Designing a minibinder against a NIPSNAP domain-containing protein from Alphaproteobacteria

Target sequence: MTLSAISRYRGGAIDEVAPLARTLKGIYLKYGVGYRLSRFQTGPNEGEWLVIVTYADATAYEKAQALLAQDLECQQVFIEIAKFAKRISREMVVDLDL

Starting binder sequence: SFAKEFASKTPLEQIEMVYQANLAEARRRAKEPGESLEDLLAQVENIYREYLEILEKTGSSDFLTN

Predicted starting complex, target first:
């Protein structure tokens, strides 16, 4: 069953966010992890960033957490993100096989 | 598992777990051509310092969860 981490972030102009997101997407791809970045266009969260990180299954999630925890380039990206953005929420979801 | 152990830790303990993993990775990478152990260790120490600063300013280690 596919797992996804759904996160909302507040802060950051597109020219600050986009290069870091591109770098992060490339790093995640190295570990077989999906990454999508969107921006809320309407509603109560308008202007916030929506990040969806996708893992093939629970085993892939466990391996990725261990590998990312020692990936210096990934950590440097998150340090830079922390300078202008704040994570509002992070929720794990599982895809139902319907 | 790493993810379960990590999730059960306090923010400071999470930073320490990552720091130890980073030290091990730096030593592994230092064996590769073109890499400097001193430069990699300096990077690891800088990352550790940045994490502690973020934790102090925000009270949060959210930046460590992928």
């Amino acid at each position: 069953m596919t797992l996804s981490a759904i996160s909302r972030y507040r802060g950051g102009a597109i020219d600050e966010v986009a290069p870091l997101a591109r770098t992060l997407k490339g790093i995640y791809l190295k570990y077989g992890v999906g990454y999508r970045l969107s921006r809320f266009q309407t509603g109560p969260n308008e202007g916030e960033w929506l990040v969806i990180v996708t893992y093939a299954d629970a085993t892939a999630y466990e391996k990725a957490q261990a590998l990312l925890a020692q990936d210096l380039e990934c950590q440097q990206v998150f340090i830079e993100i922390a300078k202008f953005a704040k994570r509002i929420s992070r929720e794990m979801v599982v895809d139902l096989d319907l | 598992s790493f993810a379960k152990e990590f999730a059960s830790k306090t923010p400071l303990e999470q930073i320490e777990m990552v720091y130890q993993a980073n030290l091990a990775e730096a030593r592994r990478r230092a064996k590769e051509p073109g890499e400097s152990l001193e430069d990699l260790l300096a990077q690891v120490e800088n990352i550790y310092r940045e994490y502690l600063e973020i934790l102090e300013k925000t009270g949060s280690s959210d930046f460590l969860t992928n």

All structures and binding outcomes here are computed predictions, and none has been checked by experiment.

Variant 1. Problem: What happens to binding when the starting binder, the first template, carries p.Glu25Leu and p.Arg29Lys in helix 2? Solution: Predicted binding deteriorates. Leu25 keeps the glutamate's packing against target Gln70 and adds Leu72, but Lys29, though still positive, loses the arginine's salt bridge to target Glu73. Either change could be responsible.

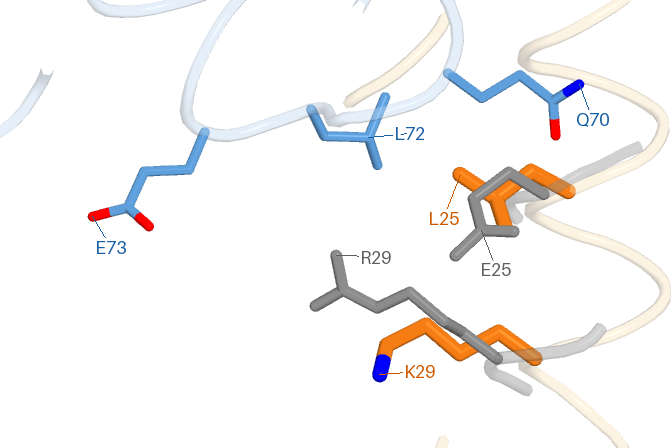
The p.Glu25Leu and p.Arg29Lys changes near target Gln70, Leu72 and Glu73, with old side chains gray, new ones orange and target residues blue. Each close-up shows one of several predicted models, with close polar atoms joined by dashes; the description keeps to bonds found in a majority of the models.

Variant 2. Problem: Is the effect of p.Thr65Tyr, in the binder's C-terminal loop, positive, negative or null? Solution: Positive for predicted affinity, so this becomes the template. Like threonine, Tyr65 makes a backbone hydrogen bond to target Arg87 and packs against Arg90. Its partners are the same, but an aromatic ring may cover arginine more fully.

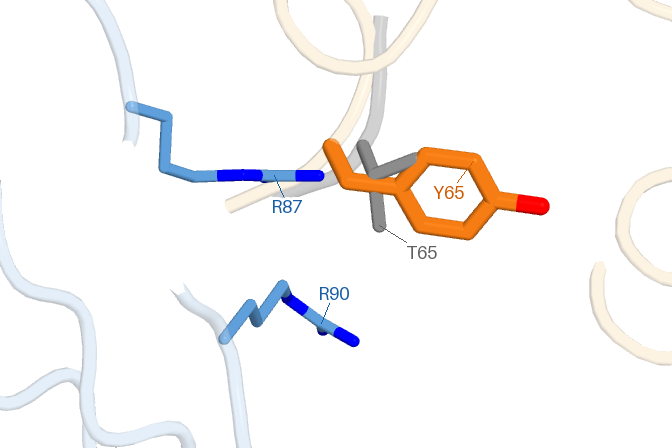
The p.Thr65Tyr change with target Arg87 and Arg90.

Variant 3. Problem: What does p.Gln43His, in helix 3, do to affinity? Solution: It lowers predicted affinity. His43 retains the glutamine's contact with target Leu72 and adds a hydrogen bond to Gln76. These contacts do not explain the decline.

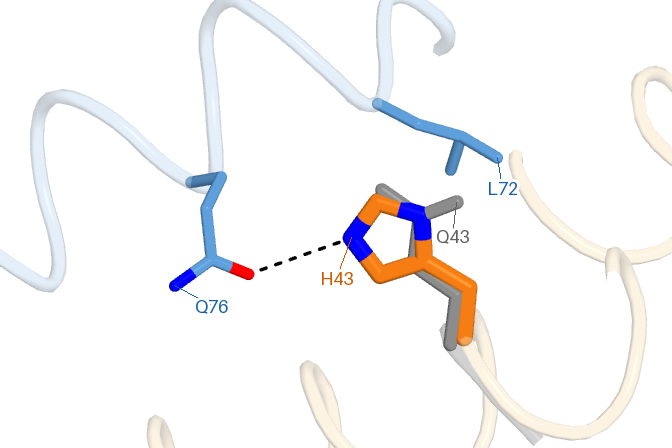
The p.Gln43His change with target Leu72 and Gln76.

Variant 4. Problem: Is p.Arg29Asp, in helix 2, worth synthesizing for tighter binding? Solution: No, it is predicted to bind far worse. In this template Arg29 only grazes target Leu72, and Asp29 has no lasting contact. Binder Phe2, Glu25 and Val44 lose packing against target Gln65, Gln70 and Leu72, respectively. A negative charge near target Glu73 may unsettle the interface.

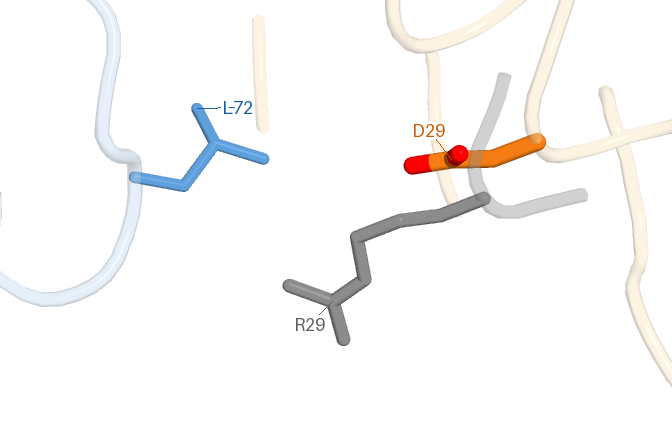
The p.Arg29Asp change with target Leu72.

Variant 5. Problem: How does p.Gln43Arg, in helix 3, alter recognition of the target? Solution: Modelled recognition improves, making this the template. Arg43 still lies against target Leu72 and adds a salt bridge to Glu73. Its length and positive charge plausibly supply what glutamine and histidine cannot. Elsewhere, binder Tyr65 gains packing and further hydrogen bonding with target Arg87.

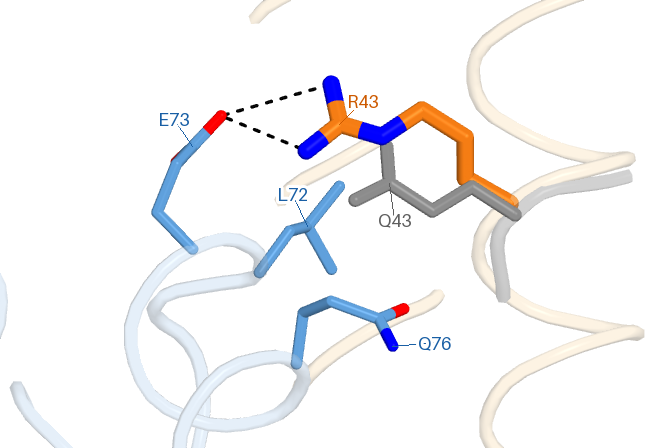
The p.Gln43Arg change with target Leu72, Glu73 and Gln76.

Variant 6. Problem: What happens to binding with p.Ala3Val in helix 1? Solution: Predicted binding stays about level, and the template stands. Val3 touches target Tyr61, Glu62 and Gln65, as alanine does, and adds a backbone hydrogen bond to Glu62. The site seems to accept the branched side chain without rewarding it.

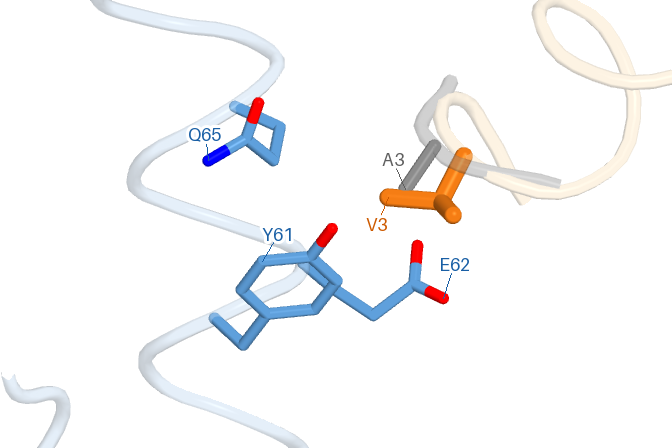
The p.Ala3Val change with target Tyr61, Glu62 and Gln65.

Variant 7. Problem: Is the effect of p.Ala21Trp, in helix 2, positive, negative or null? Solution: Strongly negative for predicted affinity. Alanine rests against target Gln70, and tryptophan also reaches Ala69. However, binder Glu25 loses its hydrogen bond to Gln70, and binder Val18 loses contact with target Gln75. The bulky, rigid ring may disturb how the helices meet.

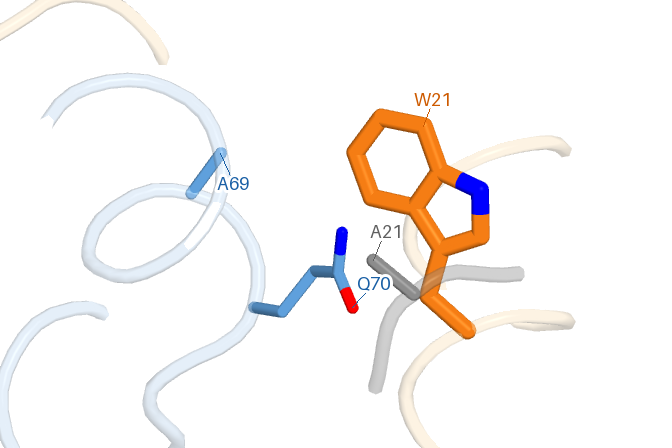
The p.Ala21Trp change with target Ala69 and Gln70.

Variant 8. Problem: What do p.Ala21Pro in helix 2 and p.Tyr65Trp in the terminal loop do to affinity? Solution: Together they lower predicted affinity. Pro21 keeps alanine's contact with target Gln70, but proline tends to strain helices. Trp65 retains the backbone bond to target Arg87 and packing on Arg90, while losing tyrosine's other interactions with Arg87. Their effects cannot be separated.

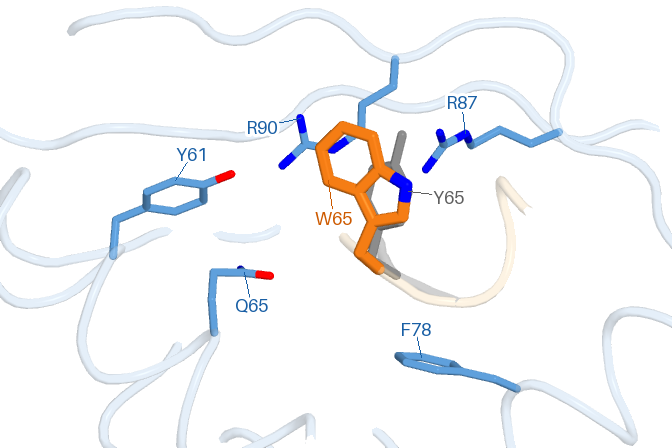
The p.Tyr65Trp change with target Tyr61, Gln65, Phe78, Arg87 and Arg90.

Variant 9. Problem: Is p.Ala3Val in helix 1 with p.Glu25Ala in helix 2 worth synthesizing? Solution: Likely yes: predicted binding improves, and both enter the template. Val3 repeats its earlier contacts. Ala25 still touches target Gln70 but gives up the hydrogen bond; binder Arg28 now makes one, while binder Val18 and Ala21 reach target Ala69. Since valine alone is neutral, the smaller, uncharged Ala25 may allow a closer fit, though it is never tested alone.

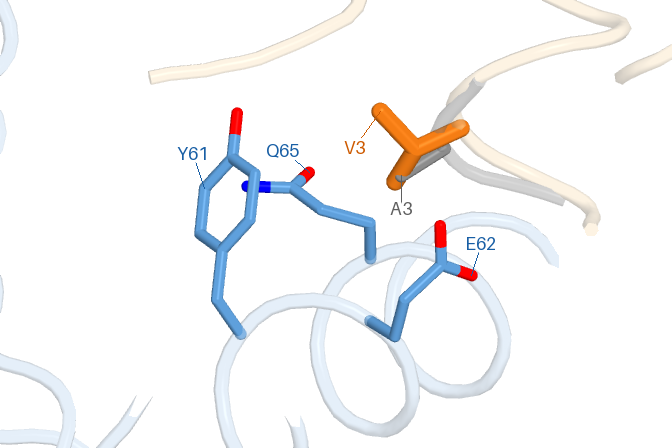
The p.Ala3Val change with target Tyr61, Glu62 and Gln65.

Variant 10. Problem: How does p.Asn46Gln, in helix 3, alter recognition? Solution: Modelled recognition is essentially unchanged, so the template stays. Asn46 only brushes target Gln76, and the longer amide finds no stable partner. Binder Arg43 and Ile47 pick up contacts with Gln76, without evident benefit.

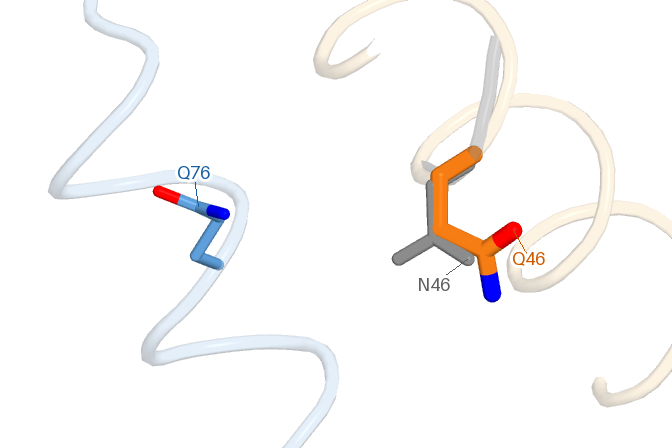
The p.Asn46Gln change with target Gln76.

Variant 11. Problem: What happens to binding with p.Leu40His in helix 3? Solution: Predicted binding deteriorates. Both side chains only skim target Leu72, but the salt bridge from binder Arg29 to target Glu73 disappears, as does binder Ala21's contact with target Ala69. Leucine may support neighboring binder residues in a way the polar ring cannot.

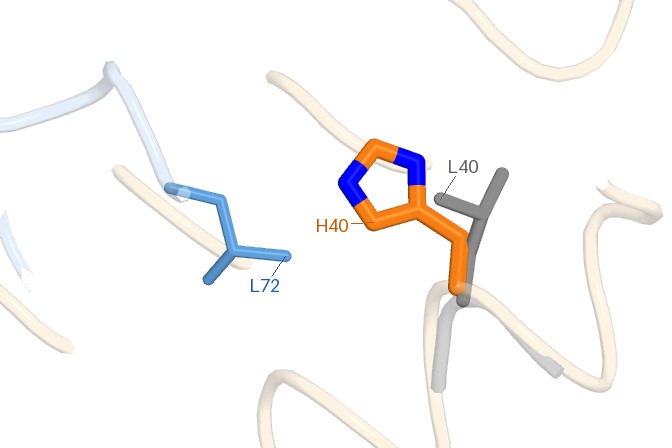
The p.Leu40His change with target Leu72.

Variant 12. Problem: Is the effect of p.Asn22Tyr in helix 2 with p.Val44Trp in helix 3 positive, negative or null? Solution: Strongly negative for predicted affinity. Both original residues pack against target Leu72. Tyr22 still does, but Trp44 loses touch, and binder Arg29 loses its bridge to target Glu73. The rings may overcrowd the space around Leu72, though neither can be blamed individually.

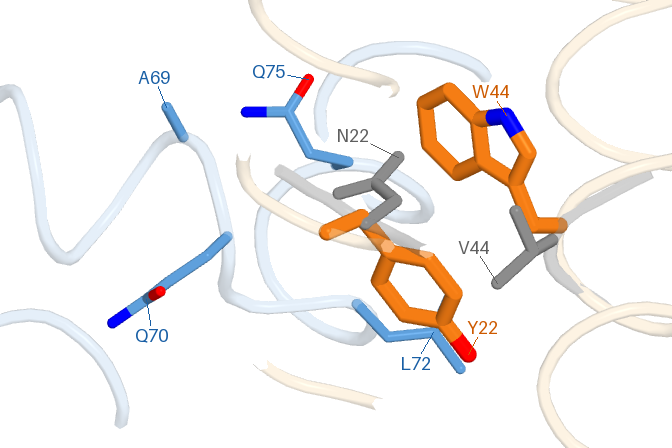
The p.Asn22Tyr and p.Val44Trp changes with target Ala69, Gln70, Leu72 and Gln75.

Variant 13. Problem: What does p.Ala25Leu, in helix 2, do to affinity? Solution: It lowers predicted affinity. Leu25 adds target Leu72 to alanine's contact with Gln70, but binder Ala21 comes away from target Ala69. The extra bulk may prop the helices apart, which would also fit variant 1.

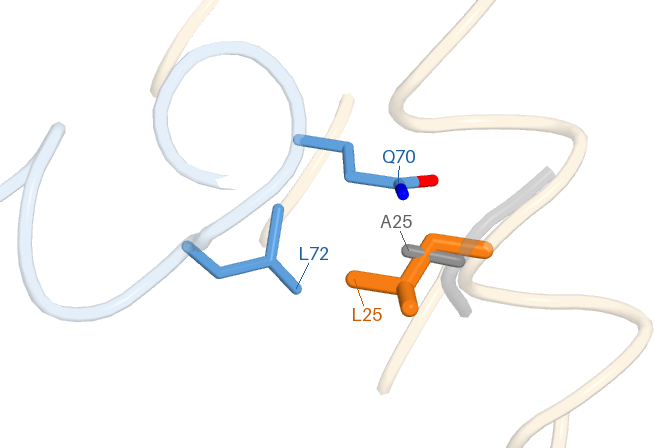
The p.Ala25Leu change with target Gln70 and Leu72.

Variant 14. Problem: Is p.Leu40Ala, in helix 3, worth synthesizing? Solution: No, it is expected to bind worse. Leucine's faint contact with target Leu72 vanishes, and binder Arg43 loses its salt bridge to target Glu73. As with histidine, an arginine comes loose, suggesting that Leu40 helps position these side chains.

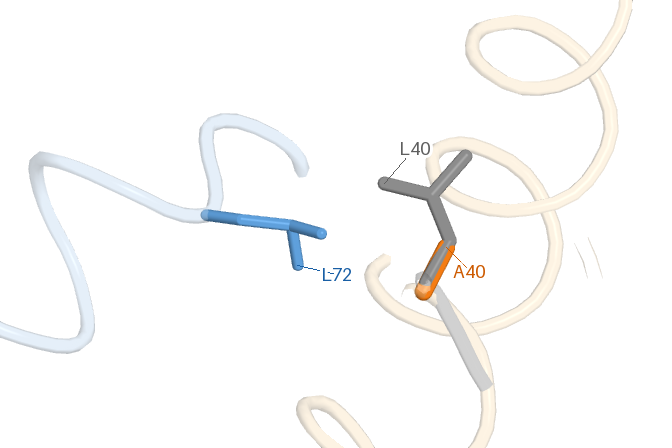
The p.Leu40Ala change with target Leu72.

Variant 15. Problem: How does p.Ile47Leu, in helix 3, alter recognition? Solution: Modelled recognition is about as good, and the template is kept. Isoleucine packs against target Leu72 and Ile79, whereas leucine meets Gln75 and Gln76. Binder Val18 and Ala21 also leave target Ala69. A similarly sized hydrophobic residue apparently finds a comparable fit.

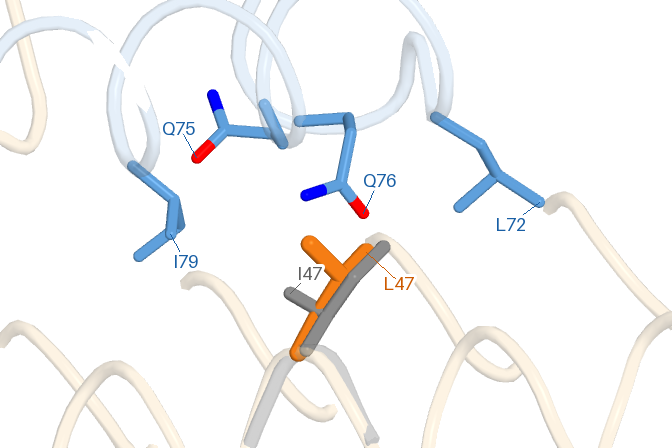
The p.Ile47Leu change with target Leu72, Gln75, Gln76 and Ile79.

Variant 16. Problem: What happens to binding with p.Arg28Gln in helix 2? Solution: Predicted binding stays about level, leaving the template in place. The shorter Gln28 loses arginine's hydrogen bond to target Gln70. That bond seems to contribute little, perhaps because water can replace it.

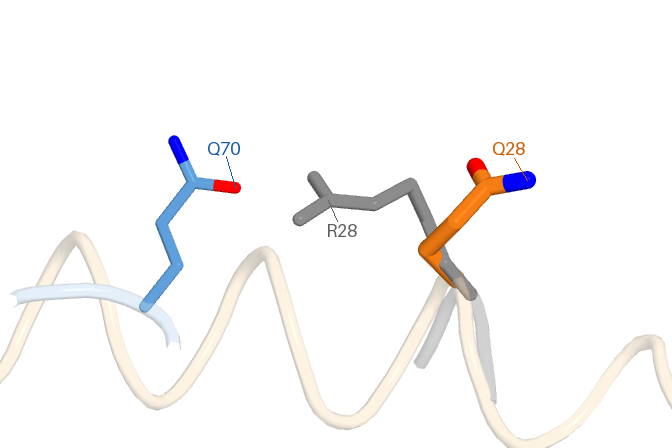
The p.Arg28Gln change with target Gln70.

Variant 17. Problem: Is the effect of p.Ala21Met, in helix 2, positive, negative or null? Solution: Roughly null for predicted affinity, so it is not carried forward. Met21 keeps alanine's contact with target Ala69 and trades Gln70 for Ala66, while binder Phe2 loses Ala69. Flexible methionine can probably bend into space that tryptophan cannot.

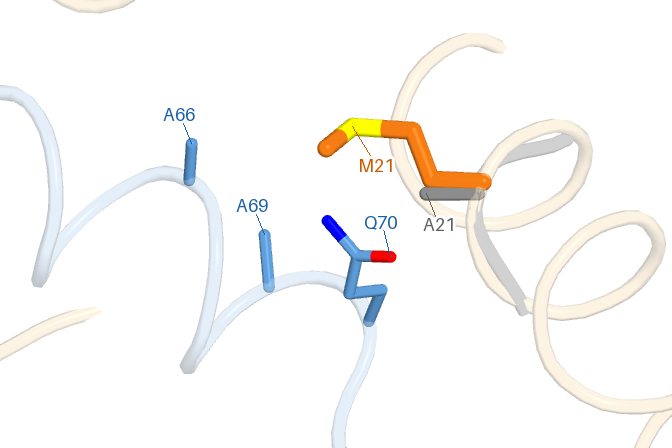
The p.Ala21Met change with target Ala66, Ala69 and Gln70.

The best design is variant 9, which carries p.Ala3Val, p.Glu25Ala, p.Gln43Arg and p.Thr65Tyr. It is predicted to bind far better than the starting binder, with a confidently modelled interface.

Final binder sequence: SFVKEFASKTPLEQIEMVYQANLAAARRRAKEPGESLEDLLARVENIYREYLEILEKTGSSDFLYN

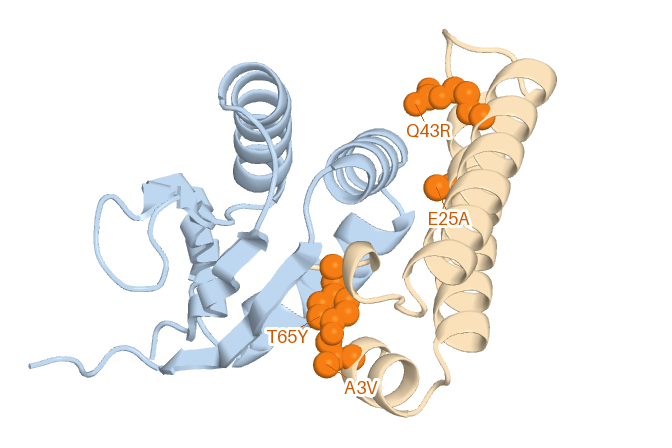
The final complex, with the target pale blue, the binder pale orange and side chains that differ from the start as orange spheres.

The predictions favor a close fit along the target's helical surface. Binder Phe2 and Val3 cover the stretch from target Tyr61 to Ala69. Binder Asn22, Val44 and Ile47 surround target Leu72, while binder Tyr51 and Ile54 meet target Ile79, although Phe2, Tyr51 and Ile54 are never varied. Opposite target Gln70, alanine suits binder positions 21 and 25, with methionine tolerated at 21. Target Glu73 favors arginines at binder positions 29 and 43, apparently supported by Leu40. At the target's strand residues Arg87 and Arg90, the models prefer tyrosine at binder position 65, with binder Asp62 supplying a salt bridge to Arg87.

On the binder, the predictions argue most strongly against aspartate at 29, tryptophan at 21, and paired aromatic rings at 22 and 44. They also disfavor leucine at 25, histidine at 43, and histidine or alanine at 40, while the conservative changes at 3, 28, 46 and 47 make little difference on their own.